Designing a minibinder against a Clostridium ParA family protein

The binder covers a surface of helices and loops on a ParA family protein from Clostridium. Leucine and isoleucine side chains lie exposed there, interspersed with polar and charged groups.

Target sequence: MKIISICNQKGGCGKTTTTVNLGAGLVQEGKKVLIIDNDYQANLTASVGITPSEVSLFSCFKKELKLKDTIINVPTLVNLDIIPSNLEYSNVDHALINIKDNKLLLRRLLEEANLNYDYVLIDCAPSLNTTVINALVASDSILIPLEPSLFNLQGIGSLVKIINLVKSNLNPKLEIEGILLTRVDGRSNIANEFKEQLEKIFPNKLLKTEINLNTAINRSQSSGLPVMLYDSKSKGSVQYTELTKEILKNG

Starting binder, 69 residues: MKRNKVLKMINELIMNPELHKDEEYVDELIKLADETGDEELKKIVEKLISLVKNGKFTDEDKVEFLIFI

Backbone model:
Amino acid sequence: MKIISICNQKGGCGKTTTTVNLGAGLVQEGKKVLIIDNDYQANLTASVGITPSEVSLFSCFKKELKLKDTIINVPTLVNLDIIPSNLEYSNVDHALINIKDNKLLLRRLLEEANLNYDYVLIDCAPSLNTTVINALVASDSILIPLEPSLFNLQGIGSLVKIINLVKSNLNPKLEIEGILLTRVDGRSNIANEFKEQLEKIFPNKLLKTEINLNTAINRSQSSGLPVMLYDSKSKGSVQYTELTKEILKNG
Amino acid sequence: MKRNKVLKMINELIMNPELHKDEEYVDELIKLADETGDEELKKIVEKLISLVKNGKFTDEDKVEFLIFI
């Protein structure tokens, strides 16, 4: 079972979109997949067409439910399961602060649950809080969606340091799965300059697959469907299929 | 119990650095940290307050403090 956190500290970089569509792509390649909504805004939960629930990881952290009891099937895909989120999850950082080893909670829950998935994908909130640290501590790797822009270039050095802090203090096995360029707008000179700077900071970590700006991706998410089910012929569907194949080669 | 309240206040300050402008909040945090008798916790509180007040509180600092607490 391979656990991948999908994280970036900036919102709007395509984390939730990547979680949904990579999850769906892995299922289409014959894998059993669990996606975990680790954000109180519940964007992942909504993106797969699930109505708000009173159940989240918070129920497990409070010891009210076992992890398996929070898992529901995504209605559109038989082998895609989700742990949903809700607004109560906004209280989790405050509630956990006085618990011993509160950064290890999600790792322990996943280890004890004896799950039978090929992949677990964790959709992380953009905030640097205890829930994001829990996700990174529980994971084998981090997948970093990144929009090529000058503002995002400024944050790259900080992200390296944060990954290294978690790796050295809490999760020595944490690796970078790769950096996924998202919302790429054609073949502009800005995108090429961005890739060159990124290669210097993360040598050999830039994925070959890129996700272009694509209206089918946005419409699919509004419809509660993976893009491959919404419009299988769209460029977005082709590109997330290529991402899936690239991730499978790594693992 | 004082230790638990100090940890909650540290977390609040990490998540909302503007709380450093509330002098009563800062004074209470310092007082409670002193009253715990935990010298490591006292040093963490002093370092956090200093970084936040001086406008030098980075995302890396935030993660370091979150790992501690």

The binder's helix 1 lies against target residues His94, Ile97, Asn98 and Asn129. Its helix 5 covers the target's Leu128, Ile133 and the helical face from Lys161 to Leu170. All structures and binding outcomes here are a computer model's predictions, not measurements. Each variant is made from, and compared with, the best design so far, called the template.

1. D59F, E60R, K62I and F68M, all in helix 5, rank far below the starting design. Binder Asp59 and Lys62 originally touch target Leu128, Lys62 also hydrogen bonding to its backbone, while Phe68 only grazes target Lys103. Binder Glu60 lies against target Lys161, where arginine could be repelled. The model cannot place this variant reliably, so that explanation is tentative.

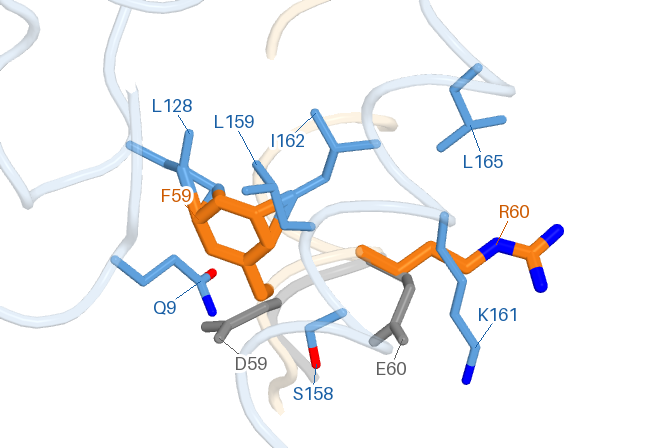
D59F and E60R near target Leu128, Ser158 and Lys161, with old side chains gray, new ones orange and target residues blue. The close-ups each come from a single predicted structure, whose polar contacts are dashed; only those that persist from model to model count as bonds in the text.

2. With M15Q in helix 1 and F68L in helix 5, the design ranks higher and becomes the template. Binder Met15 rests against target Asn129, whereas the amide of Gln15 hydrogen bonds to the target's Leu128 backbone. Leu68 has no lasting contact. Elsewhere, binder Asn11 gains a hydrogen bond to target Asp93, and Glu60 a salt bridge to target Lys161. These polar links plausibly explain the gain, though neither swap is tested alone.

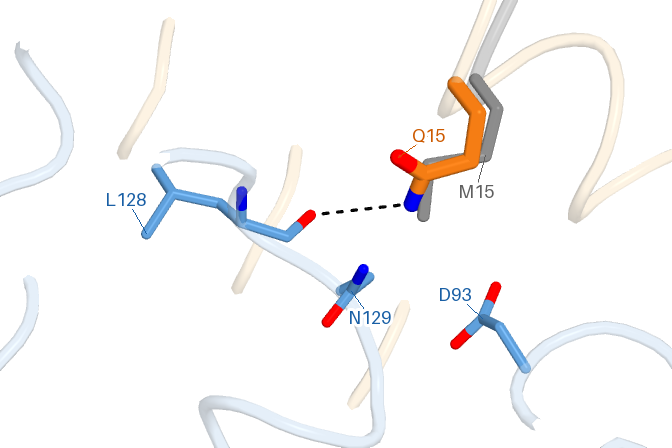
M15Q beside target Asp93, Leu128 and Asn129.

3. L66H and I67W in helix 5 are predicted to impair binding. At binder position 66, histidine keeps leucine's contact with target Asn129 but loses Ile133 and a backbone hydrogen bond to Lys103. Binder Trp67 takes over both, and adds target Val166 to isoleucine's partners Leu165, Asn169 and Leu170. However, hydrogen bonds to target Asp93 and Ser158 disappear, suggesting that the larger rings fit at a cost elsewhere.

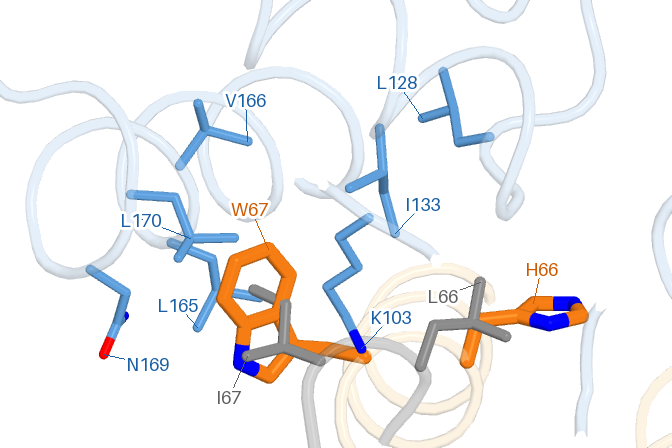
L66H and I67W among target Lys103, Ile133, Leu165 and Leu170.

4. The variant with N4F, K8Q, E60Y and I67N is much less likely to bind, by the model. In the template, binder Asn4 touches target Asn98, and Lys8 spans target His94, Ile97 and Asn98. No dependable pose emerges for the variant. On chemical grounds, tyrosine cannot keep the salt bridge to target Lys161, and asparagine is a poor partner for target Leu165 and Leu170.

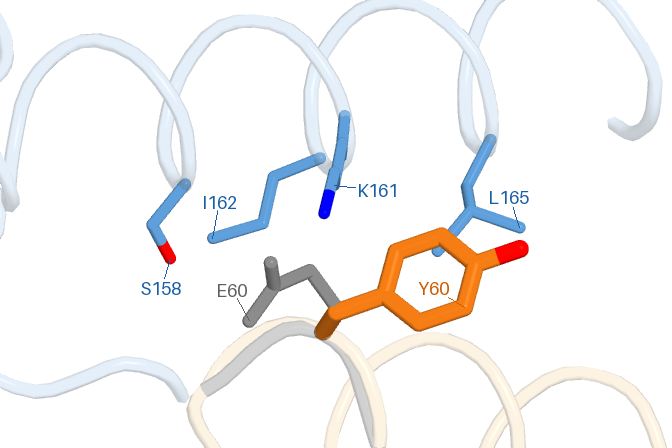
E60Y, laid onto the template's pose, near target Ser158 and Lys161.

5. N4E, K8H, N11Y and L68A are predicted to improve binding, and all enter the template. In helix 1, Glu4 adds a hydrogen bond to target Asn98, while His8 retains target His94 and Ile97. Binder Tyr11 keeps asparagine's hydrogen bond to target Asp93 and lies against Asp93 and His94 instead of Ile97, which binder Leu7 now touches. Ala68, like leucine, has no steady contact. Better pairing along helix 1 is a likely cause, but the credit cannot be divided.

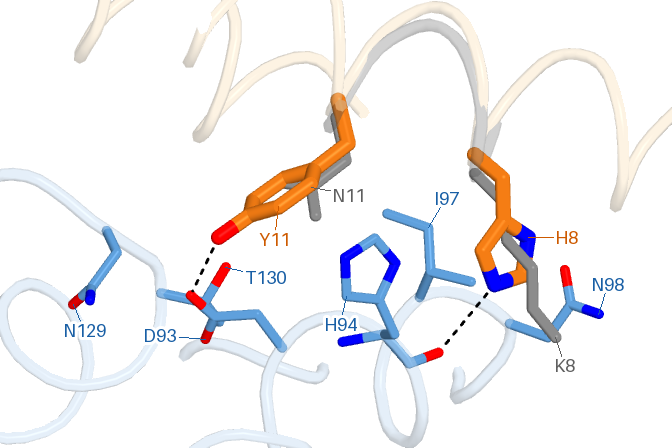
N11Y and K8H facing target Asp93, His94, Ile97 and Asn98.

6. E12W and I67V together rank far lower. In helix 1, Glu12 hydrogen bonds to target His94, while tryptophan merely leans on it. In helix 5, valine, one carbon smaller than isoleucine, reaches target Asn169 and Leu170 but not Leu165. Binder Leu7 also leaves target Ile97, and Asp59 loses a hydrogen bond to target Gln9. The damage may come from either helix or both.

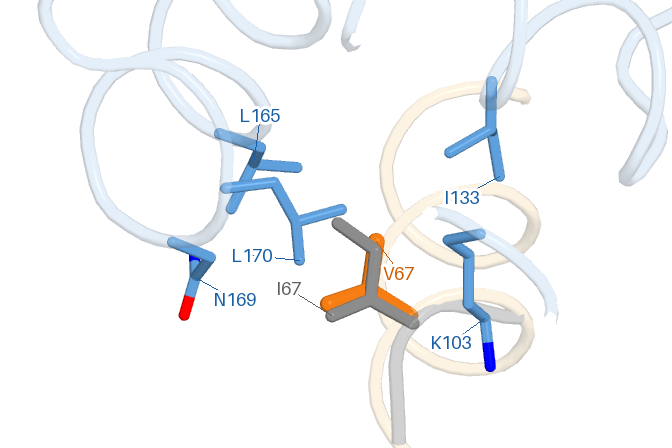
I67V near target Leu165, Asn169 and Leu170.

7. Y11H with K62Q makes binding less likely, by the model. Binder His11 touches target Asp93 and Ile97 but lacks tyrosine's hydrogen bond to Asp93. In helix 5, Gln62 exchanges lysine's packing against target Leu128 for a hydrogen bond to its backbone, while binder Gln15 loses its own bond to that backbone. Bonds to target His94 and Gln9 also go, so one new link apparently cannot offset the losses.

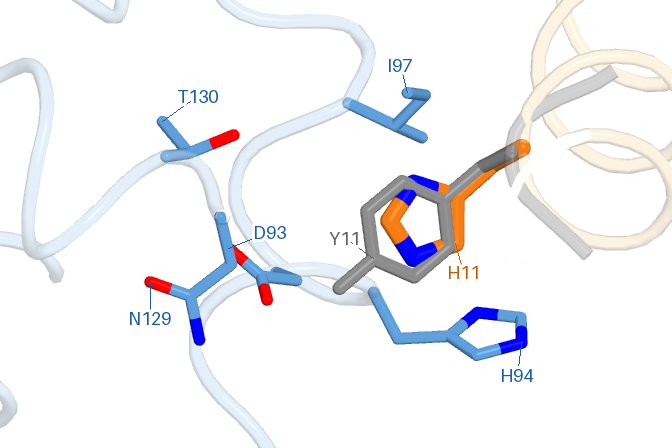
Y11H beside target Asp93, His94 and Ile97.

8. L7I and E60W are predicted to impair binding severely. The template's Leu7 touches target Ile97, and its Glu60 bonds to target Ser158 and Lys161. Tryptophan replaces that carboxylate with a large neutral ring, a plausible mismatch, but the variant's position is too uncertain to reveal its contacts.

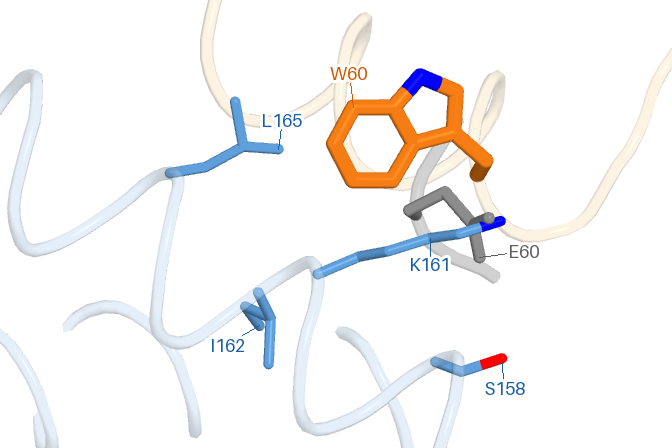
E60W with target Ser158, Lys161, Ile162 and Leu165.

9. The helix 1 swaps L7D and Y11Q rank far below the template. Binder Asp7 still meets target Ile97, but sets a charge against a hydrocarbon side chain, which is probably costly. Gln11 hydrogen bonds to the backbone of target Asp93, where tyrosine engages the side chain. Binder His8 also loses target Ile97, and Glu12 loses target His94, suggesting a less snug helix.

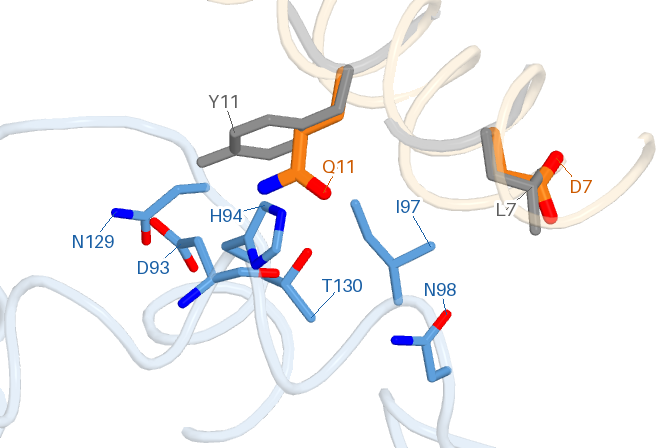
Y11Q and L7D near target Asp93, His94 and Ile97.

10. With E4V and E60D, the model finds binding far less likely. Binder Val4 cannot keep glutamate's hydrogen bond to target Asn98 and scarcely reaches it. Asp60, though shorter than glutamate, retains its bonds to target Ser158 and Lys161. The visible loss is at position 4, but the contacts do not fully explain so large a drop.

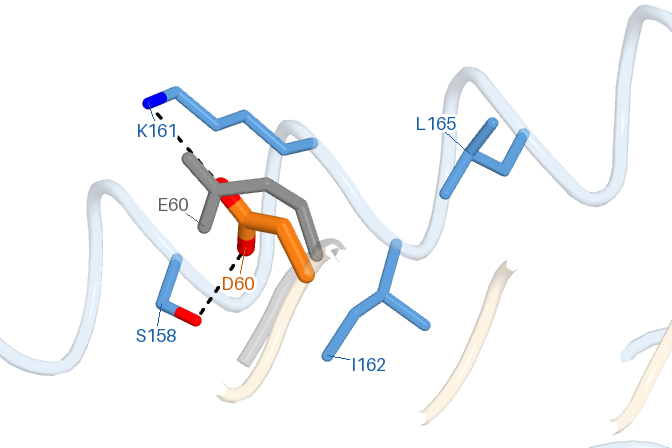
E60D beside target Ser158 and Lys161.

11. Y11K and D59L give a variant that ranks far lower. The swaps remove the tyrosine that bonds to target Asp93, and the helix 5 aspartate that bonds to target Gln9 and touches Leu128. Lysine might seem a natural partner for Asp93, but the model finds no trustworthy arrangement of the complex, so no such pairing can be confirmed.

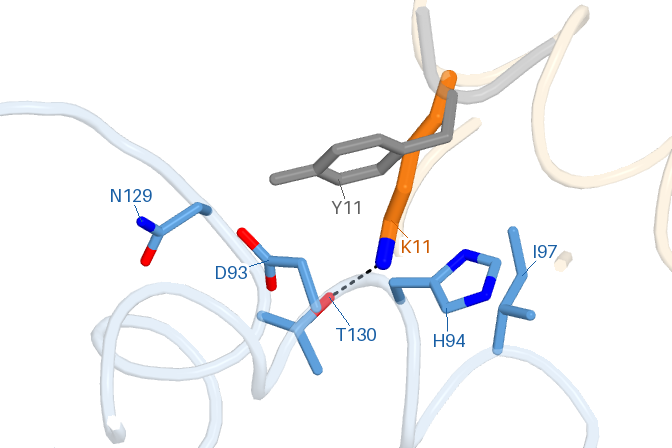
Y11K near target Asp93, His94 and Thr130.

12. E60S and L66R are predicted to impair binding greatly. Binder Arg66 keeps leucine's contacts and adds a salt bridge to target Asp93 and a hydrogen bond to the Leu128 backbone. Yet binder Tyr11 and Gln15 lose their bonds to those same partners, so arginine may simply compete with helix 1. Meanwhile Ser60 touches target Lys161 without the salt bridge or the bond to Ser158.

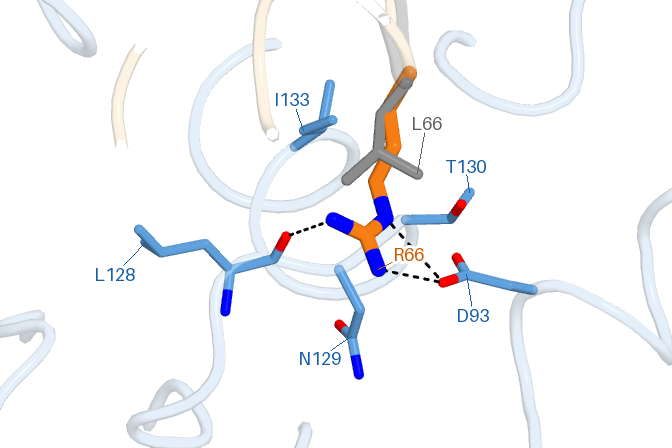
L66R among target Asp93, Leu128, Asn129 and Ile133.

13. E12D and L66I rank higher, giving a new template. Binder Asp12 preserves the hydrogen bond to target His94 with less packing. Ile66, like leucine, rests on target Asn129 and Ile133 and bonds through its backbone to Lys103. Binder Tyr11 trades packing against target His94 for a hydrogen bond to the Thr130 backbone. These conservative swaps may let the helices settle more favorably.

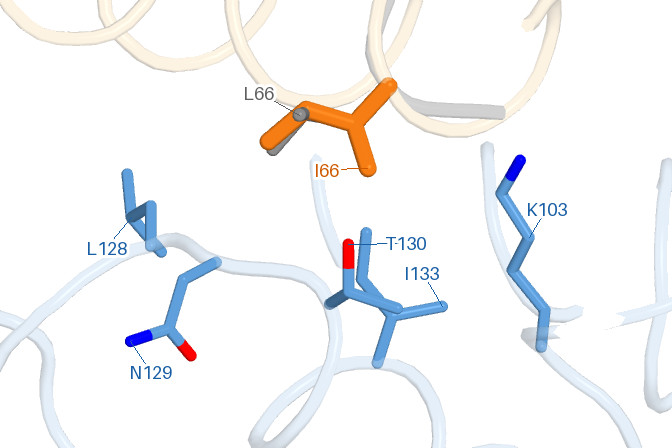
L66I with target Lys103, Asn129, Thr130 and Ile133.

14. H8L and E64M make the design more likely to bind, by the model, and both are carried forward. Binder Leu8 touches target His94 and Ile97 as histidine does, though without its hydrogen bond to His94. Position 64 in helix 5 only brushes target Leu165 before and after. More hydrophobic side chains may suit these neighbors, but no new contact accounts for the gain.

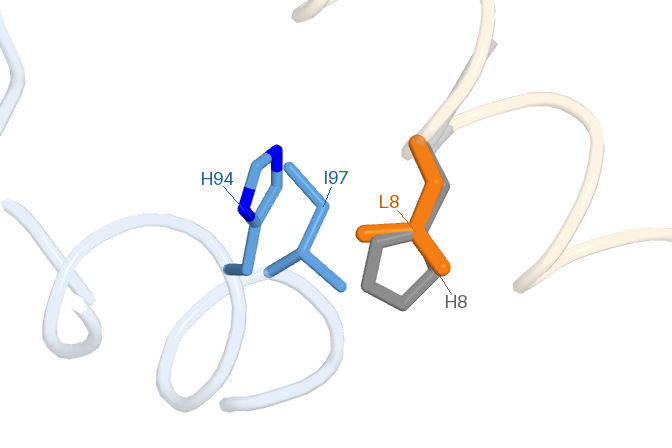
H8L facing target His94 and Ile97.

15. For K62L with I67D, the prediction is sharply impaired binding. The template's Lys62 lies along target Leu128, and its Ile67 against target Asn169 and Leu170. The variant cannot be placed with confidence. Burying aspartate beside a leucine is a likely penalty, although K62L may contribute.

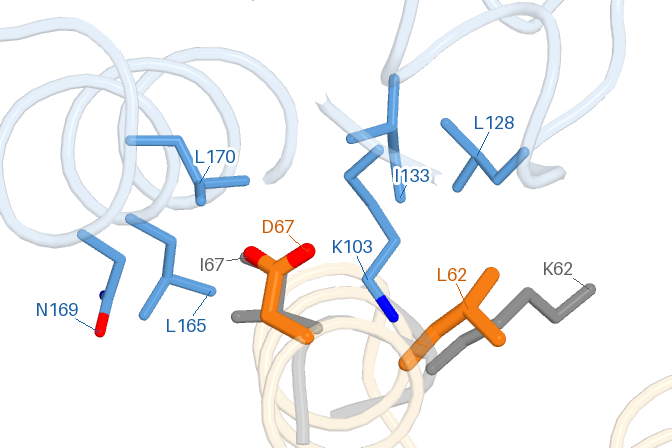
I67D and K62L, laid onto the template's pose, near target Leu128, Asn169 and Leu170.

16. Q15E and V63A rank much lower. Binder Glu15 loses glutamine's bond to the target's Leu128 backbone and brings a negative charge close to Asp93. In helix 5, Val63 spans target Leu128, Ile162 and Leu165, whereas alanine reaches only Ile162. Binder Ile66 also loses target Ile133. Repulsion and thinner hydrophobic packing could both be responsible.

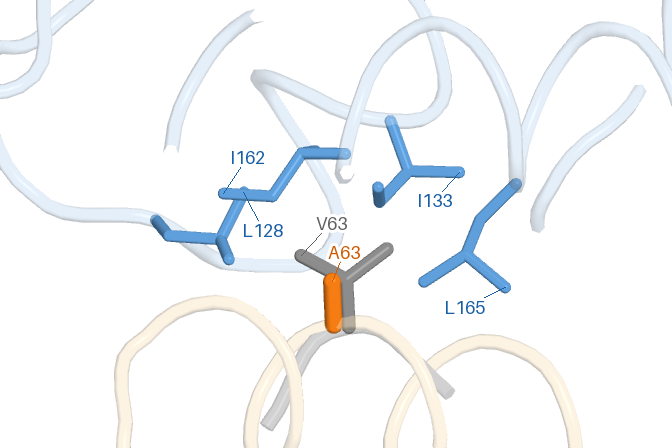
V63A among target Leu128, Ile133, Ile162 and Leu165.

17. H20S and M64A leave predicted binding essentially unchanged, and the template stays. Binder position 20, in helix 2, has no persistent target contact with either side chain. Alanine at 64 skims target Leu165 just as methionine does, suggesting that methionine itself contributes little there.

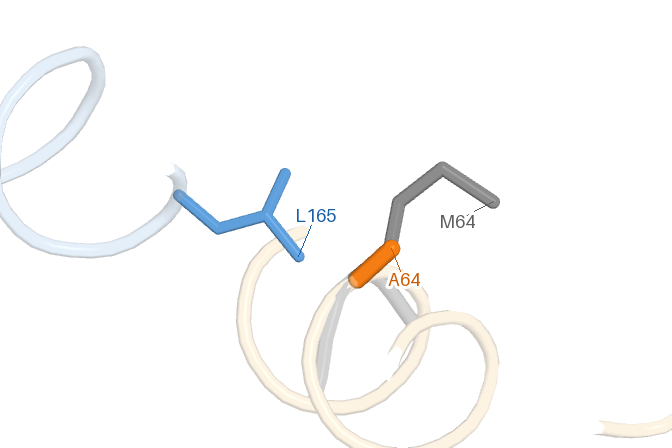
M64A beside target Leu165.

The best design is variant 14, which ranks far above the start and has a confidently predicted interface. Relative to the start, it carries N4E, K8L, N11Y, E12D, M15Q, E64M, L66I and F68A.

Final sequence: MKREKVLLMIYDLIQNPELHKDEEYVDELIKLADETGDEELKKIVEKLISLVKNGKFTDEDKVMFIIAI

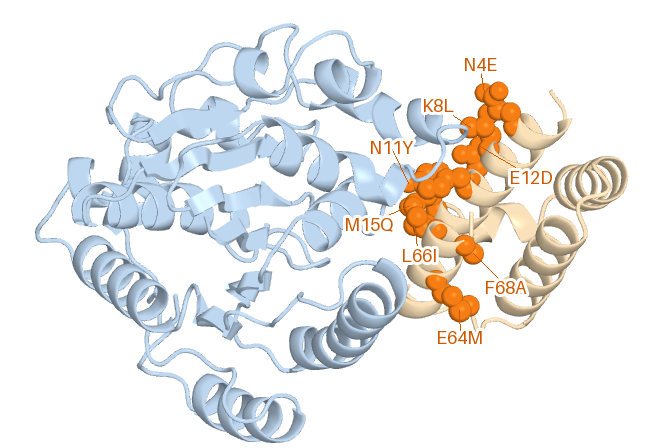
The whole final complex, with the target pale blue, the binder pale orange and side chains that differ from the start as orange spheres.

Because every variant combines swaps, the preferences of single positions are inferences. On binder helix 1, the predictions favor leucines at 7 and 8 over target Ile97, surrounded by polar partners. Glu4 meets target Asn98, Tyr11 bonds to target Asp93 and the Thr130 backbone, Asp12 to target His94, and neutral Gln15 to the target's Leu128 backbone.

On helix 5, they favor branched hydrophobic side chains: Val63 against target Leu128, Ile162 and Leu165, Ile66 against target Asn129 and Ile133, and Ile67 against target Asn169 and Leu170. They also favor keeping Glu60 for target Ser158 and Lys161, and Asp59 and Lys62 beside target Leu128. Binder positions 20, 64 and 68 appear tolerant. The predictions argue against acids at binder positions 7, 15 and 67, smaller side chains at 63 and 67, rings at 60, 66 and 67, and new bonds that take target partners away from other binder residues.